# An antibody Fv against a bacterial SH3 domain-containing protein

A tryptophan, with its broad indole ring, is the most distinctive residue at this site on an SH3 domain-containing protein from a candidate division Zixibacteria bacterium. All structures and binding effects described here are computed, and none has been measured.

Target: MKKAKVAKSYKSAYPDPLILRSGQKLRTEEKESEWPGWTWCVDDDGRAGWVPSSYLQITENTARAITDYNANELTVDIGDELQLLEEESGWYWCENSNGERGWVPAECISDID

Starting Fv: VH: QVQLLESGAVLARPGTSVKISCKASGFTSILPDMHWVKQRPGQGLEWIGGNAPFLDDTMYDPKFQGRVTITADTSTSTVFMELSSLRSEDTAVYYCARGLPLPFAYWGQGTLVTVSS VL: DIQMTQSPSSLSASVGDRVTITCKASQDIDDLVSWYQQKPEKAPKSLIYYADNLQDGVPSRFSGSGSGTDYTLTISSLQPEDFATYYCLQNYGDQYTFGGGTKVEIK

Modelled complex:
């Protein structure tokens, strides 16, 4: 288990995150990103979000999720303490002191134990 | 060496509770995404429930709702199942199985729970 | 909740036979079906995931097929080590459901 502190604030960009079940089929789209290793996905209801490419089985412009997935991001302030649960392509899946979970960019985090 | 290791066999009296565990080791992800499966002697497989760590959710078969509680300790990669108000028909082998990335590709060895008066 | 009706409940077959086992879901489950083999006193072993994908290390005589509500496990040429009980599982809904199982016995 890794602990870290927030060194740069981040505000969640997606108040209605994409939520996936393992095996769910998705449409993929090309979308410019600063973060390689993420695929822009759209579900049947039109909800969209970034998904780690490693969590997808991609065929042309479609994909099947190979894991449950939550695209939620945490809003964090400098000095917040986080537990780092997973790392994917420059982001951490974190838990804050309130027990809330979400993605935080690795560039926002320092003092990793 | 990927492994799911369950806790040891339990002998319990009717009306009591049992808590059994499933520890994951050798997996690259530390998120404990385990499901529990019941098998009575000579019977088929029956899904009890599982946790969905990315969804911050726990799912249960309605037949066990109210009597089963599934919890996880991320720091030890361990998932627990507690079954209360034990009855004789709860005598079974209880398997844990990892739900991700592929459904139930990995299974524990099974925990025998025997409920007798 | 989604029902999974597996048939037959048992069958007898000889080495070399083609064996077919079916699972019917009470609704469309979008290929979210997996198949397992279980030998006595052992944990189940994964064979097939997402209806037709062969799990690594599983012999190619095993195959899965189907769509919508109807899914099939086929063993193209039964071997002595294939005498076991087979189960399907759906994971489309929030509640997973096993089929009732098919015991494959030596004739």
């Amino acid at each position: 288990m890794k602990k870290a502190k927030v060194a740069k604030s981040y505000k969640s960009a997606y108040p209605d995150p994409l939520i996936l079940r393992s095996g769910q089929k998705l449409r993929t789209e090309e979308k410019e990103s600063e973060w390689p290793g993420w695929t822009w996905c759209v579900d049947d209801d039109g909800r969209a979000g970034w998904v780690p490419s490693s969590y997808l089985q991609i065929t042309e412009n479609t994909a099947r999720a190979i894991t449950d997935y939550n695209a939620n991001e945490l809003t964090v302030d400098i000095g917040d303490e986080l537990q780092l649960l997973e790392e994917e392509s420059g982001w951490y899946w974190c838990e804050n002191s309130n027990g809330e979970r979400g993605w935080v960019p690795a560039e926002c985090i320092s003092d990793i134990d | 060496q990927v492994q799911l290791l369950e806790s040891g066999a339990v002998l319990a009296r009717p009306g009591t509770s049992v808590k059994i565990s499933c520890k994951a080791s050798g997996f690259t992800s530390i998120l404990p995404d385990m499901h529990w499966v019941k098998q009575r002697p000579g019977q088929g497989l029956e899904w009890i429930g599982g946790n969905a760590p990315f969804l911050d959710d726990t799912m249960y078969d309605p037949k066990f709702q109210g009597r089963v509680t599934i919890t996880a300790d991320t720091s030890t990669s361990t998932v627990f199942m507690e079954l209360s108000s034990l009855r004789s028909e709860d005598t079974a082998v209880y398997y844990c199985a990892r739900g991700l990335p592929l459904p139930f590709a990995y299974w524990g060895q099974g925990t025998l729970v025997t409920v007798s008066s | 909740d989604i029902q999974m009706t597996q048939s037959p409940s048992s069958l007898s077959a000889s080495v070399g036979d083609r064996v077919t086992i079916t699972c019917k879901a009470s609704q469309d489950i979008d290929d979210l079906v997996s198949w397992y083999q279980q030998k006595p006193e052992k944990a189940p072993k994964s064979l097939i995931y997402y209806a037709d994908n062969l799990q690594d290390g599983v012999p190619s005589r095993f195959s899965g097929s189907g769509s919508g509500t109807d899914y099939t496990l086929t063993i193209s040429s039964l071997q002595p080590e294939d005498f076991a009980t087979y189960y399907c599982l759906q994971n489309y809904g929030d509640q997973y459901t096993f089929g009732g199982g098919t015991k494959v016995e030596i004739k």

Numbering runs sequentially along each chain. Antibody residues are marked VH or VL, and unmarked residues belong to the target.

Initially, VH Phe54 lies against that tryptophan, Trp103, and against Tyr55, Asp68, Tyr69 and Trp93. VH Ile30 and VH Leu31 meet Leu85, while VL Asp30 pairs with Lys25. Each variant is made from the running best and compared with it.

## 1. VH 55 and VL 30

VH p.Leu55Ala/VL p.Asp30Glu is predicted to weaken binding greatly. Alanine removes most of a side chain that rests against Asp68, and glutamate lengthens the acid paired with Lys25. No reliable pose emerges, so the new contacts are unknown. The starting design remains the running best.

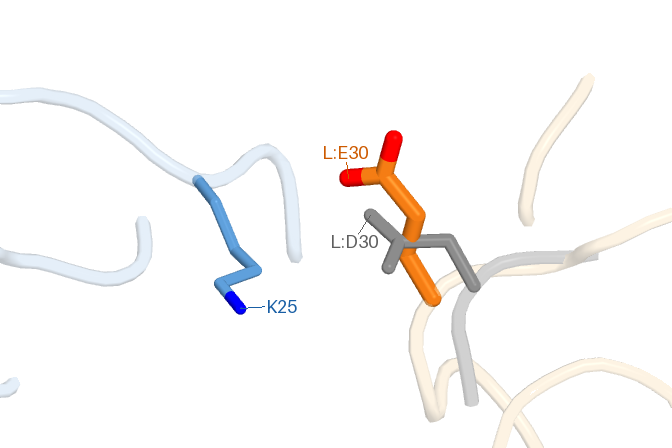
VL p.Asp30Glu near Lys25, with the old side chain gray, the new one orange and the target blue. In every panel, a dashed line is a polar contact in that particular model; the discussion ignores those that don't recur across predictions.

## 2. VH 31 and VL 30

VH p.Leu31Phe/VL p.Asp30Glu is predicted to weaken binding and is dropped. VH Phe31 keeps the leucine's contacts with Leu85 and Trp93 and adds a backbone hydrogen bond to Leu85. VL Glu30 trades the Lys25 salt bridge for a backbone hydrogen bond to Arg64. The longer acid may suit the lysine less well, though neither mutation is tested alone.

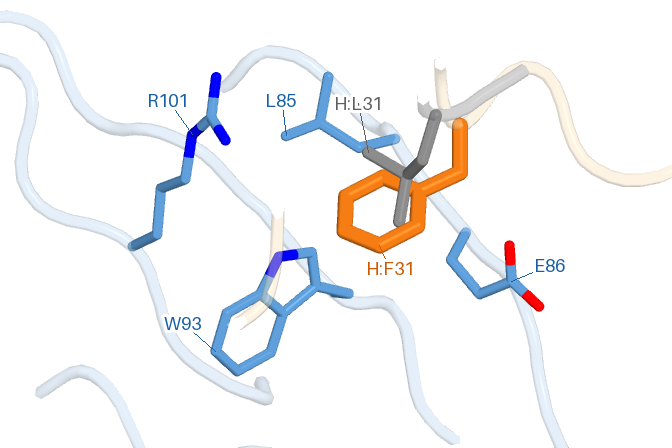
VH p.Leu31Phe with Leu85, Glu86, Trp93 and Arg101.

## 3. VH 54 and VH 56

VH p.Phe54Trp/p.Asp56Glu is predicted to strengthen binding greatly and becomes the running best. VH Trp54 keeps the phenylalanine's neighbors and backbone hydrogen bond to Asn70, and also reaches Glu86. VH Glu56 lies against Arg101, where aspartate had no steady partner. VH Thr74 gains a hydrogen bond to Arg101 and joins VH Ile30 against Met1. A broader ring and a longer acid plausibly cover more of the site, but their shares cannot be separated.

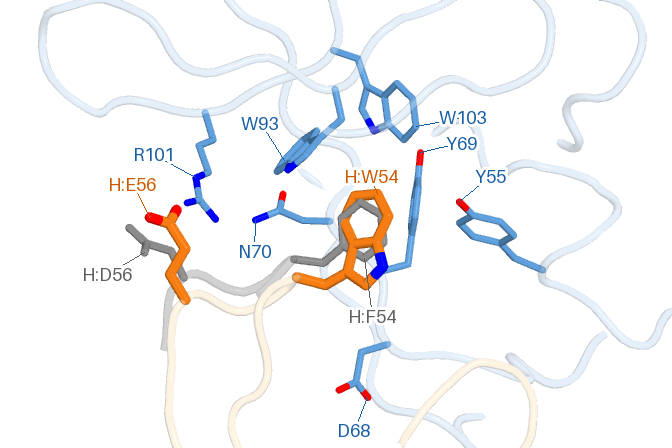
VH p.Phe54Trp/p.Asp56Glu with Tyr55, Tyr69, Trp93, Arg101 and Trp103.

## 4. VH 52 and VH 54

With VH p.Ala52Pro/p.Trp54Gln, predicted binding weakens sharply, and the pair is discarded. No dependable pose is found. Glutamine removes the ring from the target's aromatic cluster, while proline, replacing an alanine that only grazes Asp68, may distort CDR-H2.

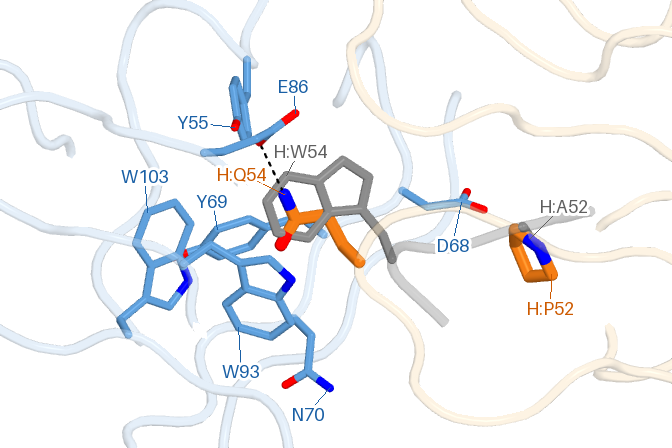
VH p.Ala52Pro/p.Trp54Gln with Tyr55, Asp68, Tyr69, Trp93 and Trp103.

## 5. VH 56 and VL 32

VH p.Glu56Gln/VL p.Leu32Ala leaves predicted binding about the same and is not retained. VH Gln56 still lies against Arg101 and adds a hydrogen bond to the Gly99 backbone. VL Ala32 loses the leucine's contact with Gly23. Unless the effects cancel, reach may matter more than charge at VH 56.

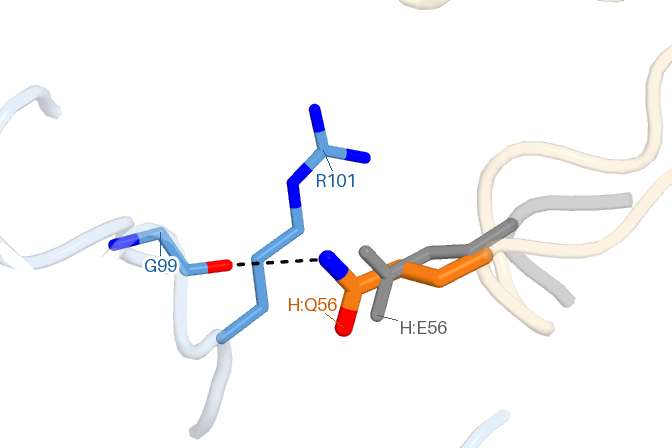
VH p.Glu56Gln with Gly99 and Arg101.

## 6. VH 55 and VL 31

A large weakening is predicted for VH p.Leu55Lys/VL p.Asp31Leu, which is set aside without a credible pose. VH Leu55 lies against Arg21 and Asp68, so lysine could be repelled by the arginine despite the nearby acid. VL Leu31 removes a negative charge at the fringe of Arg64. Either could be responsible.

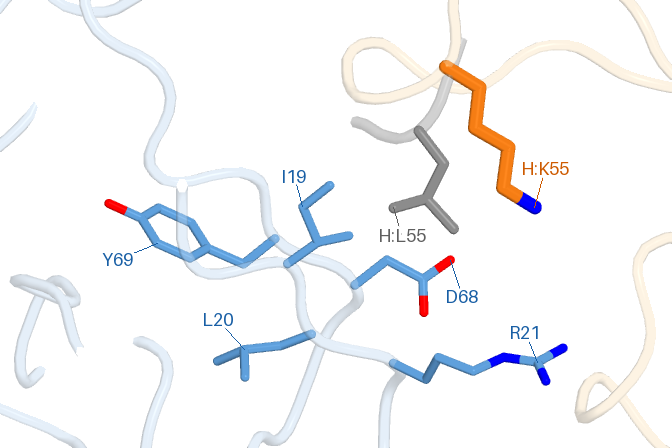
VH p.Leu55Lys with Arg21, Asp68 and Tyr69.

## 7. VH 30 and VH 101

VH p.Ile30Leu/p.Pro101Leu is expected to weaken binding and is not kept. VH Leu30 retains Leu85 but loses Met1. VH Leu101 meets Ile66, which proline only brushed. Elsewhere, VH Thr74 loses Met1 and Arg101, and VH Asp33 approaches the like-charged Asp68. These costs may outweigh the added hydrophobic contact.

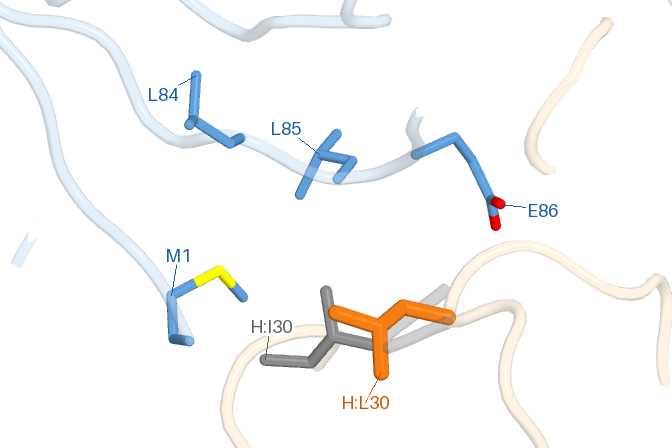
VH p.Ile30Leu with Met1, Leu85 and Glu86.

## 8. VH 56 and VL 31

Predicted binding weakens greatly with VH p.Glu56Ser/VL p.Asp31Trp, so the running best stands. The complex cannot be modelled with confidence. Serine may be too short to reach Arg101 as glutamate does, and tryptophan puts a bulky ring in place of a small acid near Arg64.

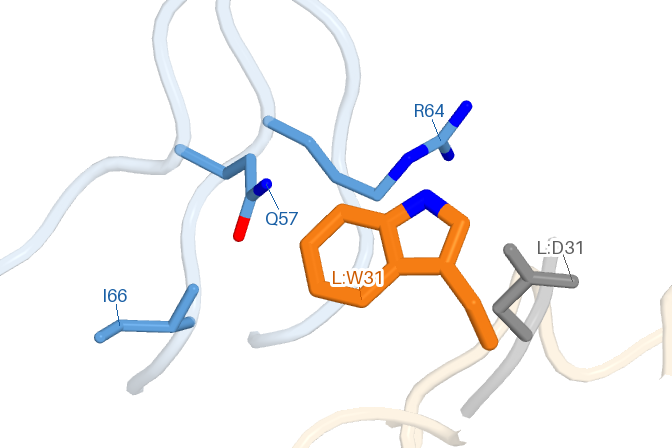
VL p.Asp31Trp with Gln57, Arg64 and Ile66.

## 9. VH 54 and VH 100

VH p.Trp54Phe/p.Leu100Val makes little difference to predicted binding and is not adopted. VH Phe54 keeps the aromatic neighbors but loses Glu86 and the Asn70 hydrogen bond. VH Val100 keeps Thr67 and loses Asp68. New backbone hydrogen bonds from VH Ile30 and VH Leu31 to Glu86 may compensate. Either ring seems acceptable, which cautions against crediting variant 3 to tryptophan alone.

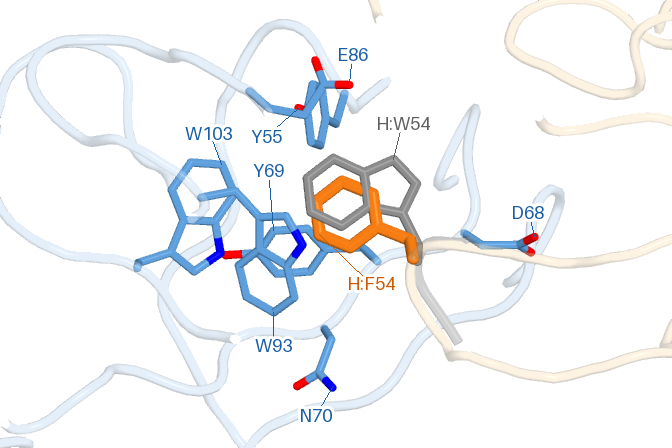
VH p.Trp54Phe with Tyr55, Tyr69, Glu86, Trp93 and Trp103.

## 10. VH 53 and VL 50

VH p.Pro53Gly/VL p.Tyr50His is predicted to weaken binding severely and is dropped. VL His50 still touches Ile66 but lacks the tyrosine's hydrogen bond to its backbone. VH Gly53, like proline, only skims Arg101, while VH Glu56 gains a salt bridge there. The contacts hardly explain so large a loss, and glycine may loosen CDR-H2.

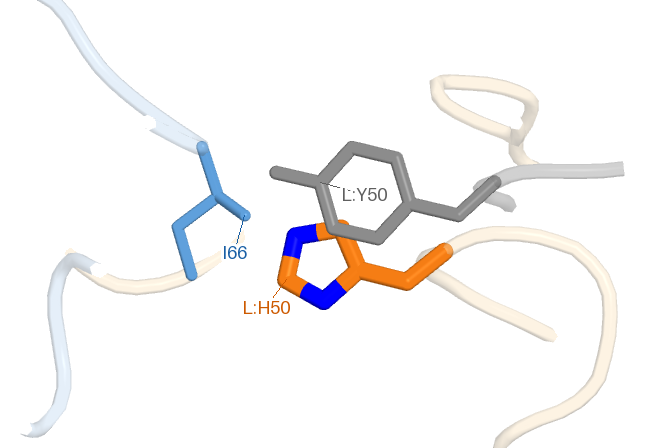
VL p.Tyr50His with Ile66.

## 11. VH 100 and VL 93

Weaker binding is predicted for VH p.Leu100Val/VL p.Gly93Asn, which is not carried forward. VH Val100 again loses Asp68, and VL Asn93, like glycine, makes only glancing contact with Arg21. Hydrogen bonds from VH Thr74 to Arg101 and VL Tyr50 to Ile66 disappear, but they also did so in variant 9. The approach of VH Asp33 to Asp68 may contribute.

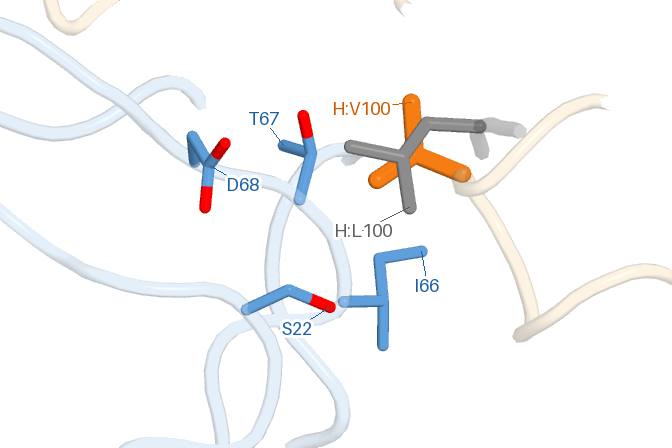
VH p.Leu100Val with Ile66, Thr67 and Asp68.

## 12. VH 59 and VL 30

Predicted binding is essentially unchanged by VH p.Met59Phe/VL p.Asp30Asn, and the running best stays. VH Phe59 loses methionine's marginal contact with Arg21. VL Asn30 replaces the Lys25 salt bridge with a hydrogen bond, while VH Glu56 forms a salt bridge with Arg101. Together with variant 2, this suggests that a short polar side chain suits Lys25, even without charge.

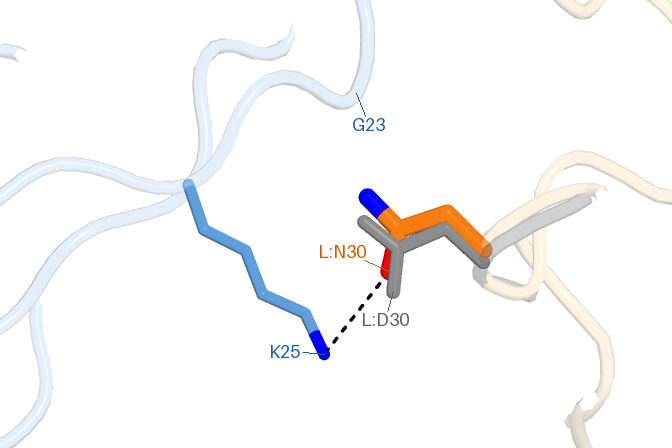
VL p.Asp30Asn with Gly23 and Lys25, the old binder laid onto the new pose.

## 13. VH 30 and VH 53

VH p.Ile30Leu/p.Pro53Asp is predicted to weaken binding substantially and is discarded. VH Leu30 keeps Met1 and Leu85 and adds a backbone hydrogen bond to the latter. VH Asp53 gains a salt bridge and a backbone hydrogen bond with Arg101. These attractive contacts do not explain the outcome. As in variant 10, removing proline may disturb the loop that presents VH Trp54.

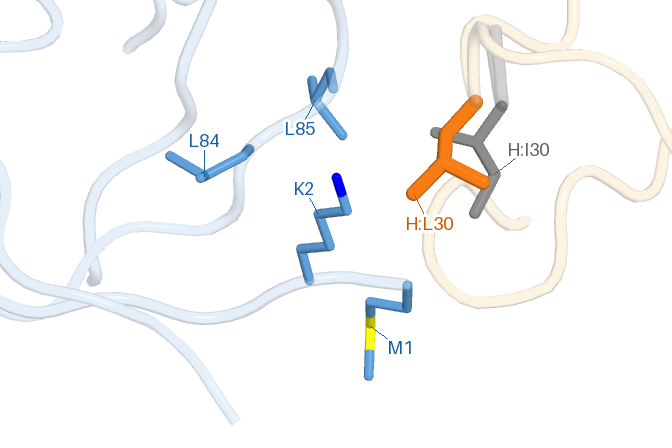
VH p.Ile30Leu with Met1, Lys2, Leu84 and Leu85.

## 14. VH 29 and VL 31

VH p.Ser29Thr/VL p.Asp31Thr weakens predicted binding and is left behind. VH Thr29 touches Glu86 without serine's hydrogen bond, perhaps because its methyl group reorients the hydroxyl. VL Thr31 gives up the acid's faint contact with Arg64, and VH Thr74 loses Met1 and Arg101.

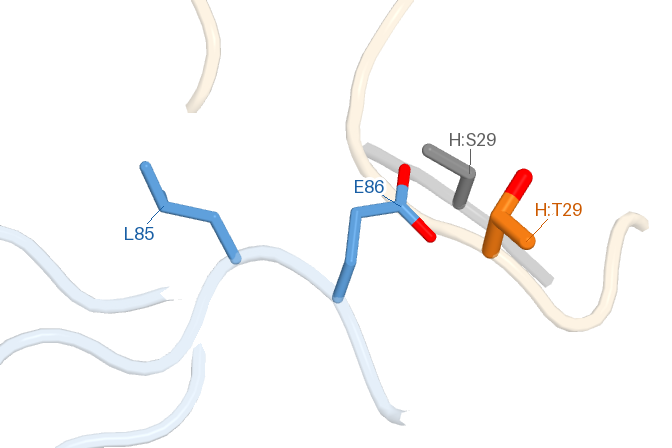
VH p.Ser29Thr with Leu85 and Glu86.

## 15. VH 52 and VL 53

VH p.Ala52Tyr/VL p.Asn53Asp is predicted to strengthen binding and becomes the running best. VH Tyr52, like alanine, only grazes Asp68, and VL Asp53 comes just within reach of Gln57. VH Trp54 loses Glu86 but gains a hydrogen bond to the Asp68 backbone. Any benefit is probably indirect, since Leu85 contacts are lost and VH Asp33 nears Asp68.

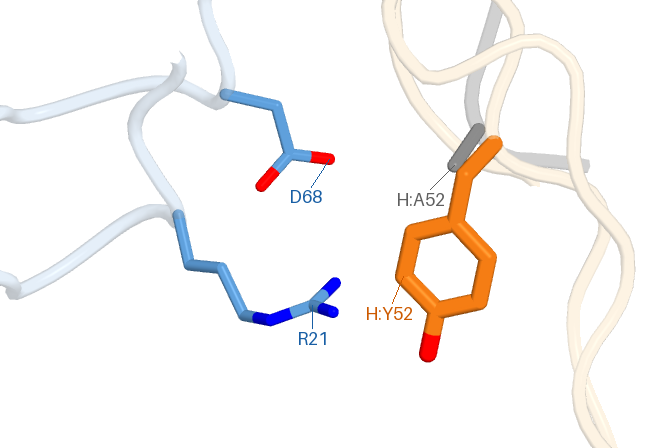
VH p.Ala52Tyr with Arg21 and Asp68.

## 16. VH 104 and VL 93

Binding is expected to strengthen with VH p.Phe104Ser/VL p.Gly93Asn, and both mutations are kept. Neither residue at VH 104 steadily touches the target. VL Asn93 now lies against Arg21, as does VL Asp94, although that acid also nears Asp68. The same asparagine accompanied a loss in variant 11, so its value may depend on the surrounding loops.

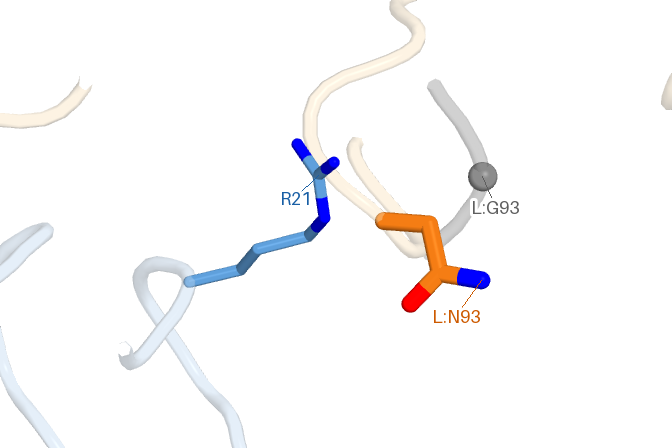
VL p.Gly93Asn with Arg21.

## The resulting design

Variant 16 is the overall best, with a confidently modelled interface and much stronger predicted binding than the start. It carries VH p.Ala52Tyr/p.Phe54Trp/p.Asp56Glu/p.Phe104Ser and VL p.Asn53Asp/p.Gly93Asn.

Final Fv: VH: QVQLLESGAVLARPGTSVKISCKASGFTSILPDMHWVKQRPGQGLEWIGGNYPWLEDTMYDPKFQGRVTITADTSTSTVFMELSSLRSEDTAVYYCARGLPLPSAYWGQGTLVTVSS VL: DIQMTQSPSSLSASVGDRVTITCKASQDIDDLVSWYQQKPEKAPKSLIYYADDLQDGVPSRFSGSGSGTDYTLTISSLQPEDFATYYCLQNYNDQYTFGGGTKVEIK

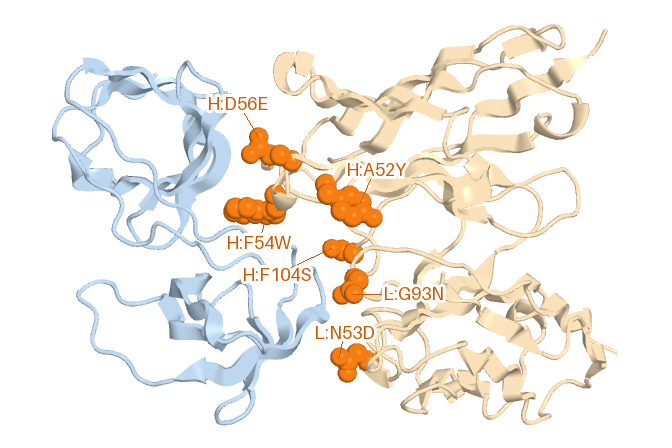
The final complex, with the target pale blue, the binder pale orange and the changed side chains as orange spheres.

## What this target wants

The predictions favor an aromatic ring at VH 54, set among Tyr55, Tyr69, Trp93 and Trp103. Around it they favor proline at VH 53, leucine at VH 55 against Arg21 and Asp68, and glutamate or glutamine at VH 56 against Arg101.

At the edges, they favor VH Ser29 for Glu86, VH Ile30 for Met1, VH Leu31 for Trp93, VL Tyr50 for Ile66, and aspartate or asparagine at VL 30 for Lys25. VL Asn93 and VL Asp94 engage Arg21 in the final model, where the latter forms a salt bridge.

The predictions discourage removing the VH 54 ring, replacing VH Pro53 or VH Leu55, lengthening VL Asp30, and substituting VL Asp31, especially with a large hydrophobic residue. Because every mutation was tested with a partner, each of these preferences remains an inference.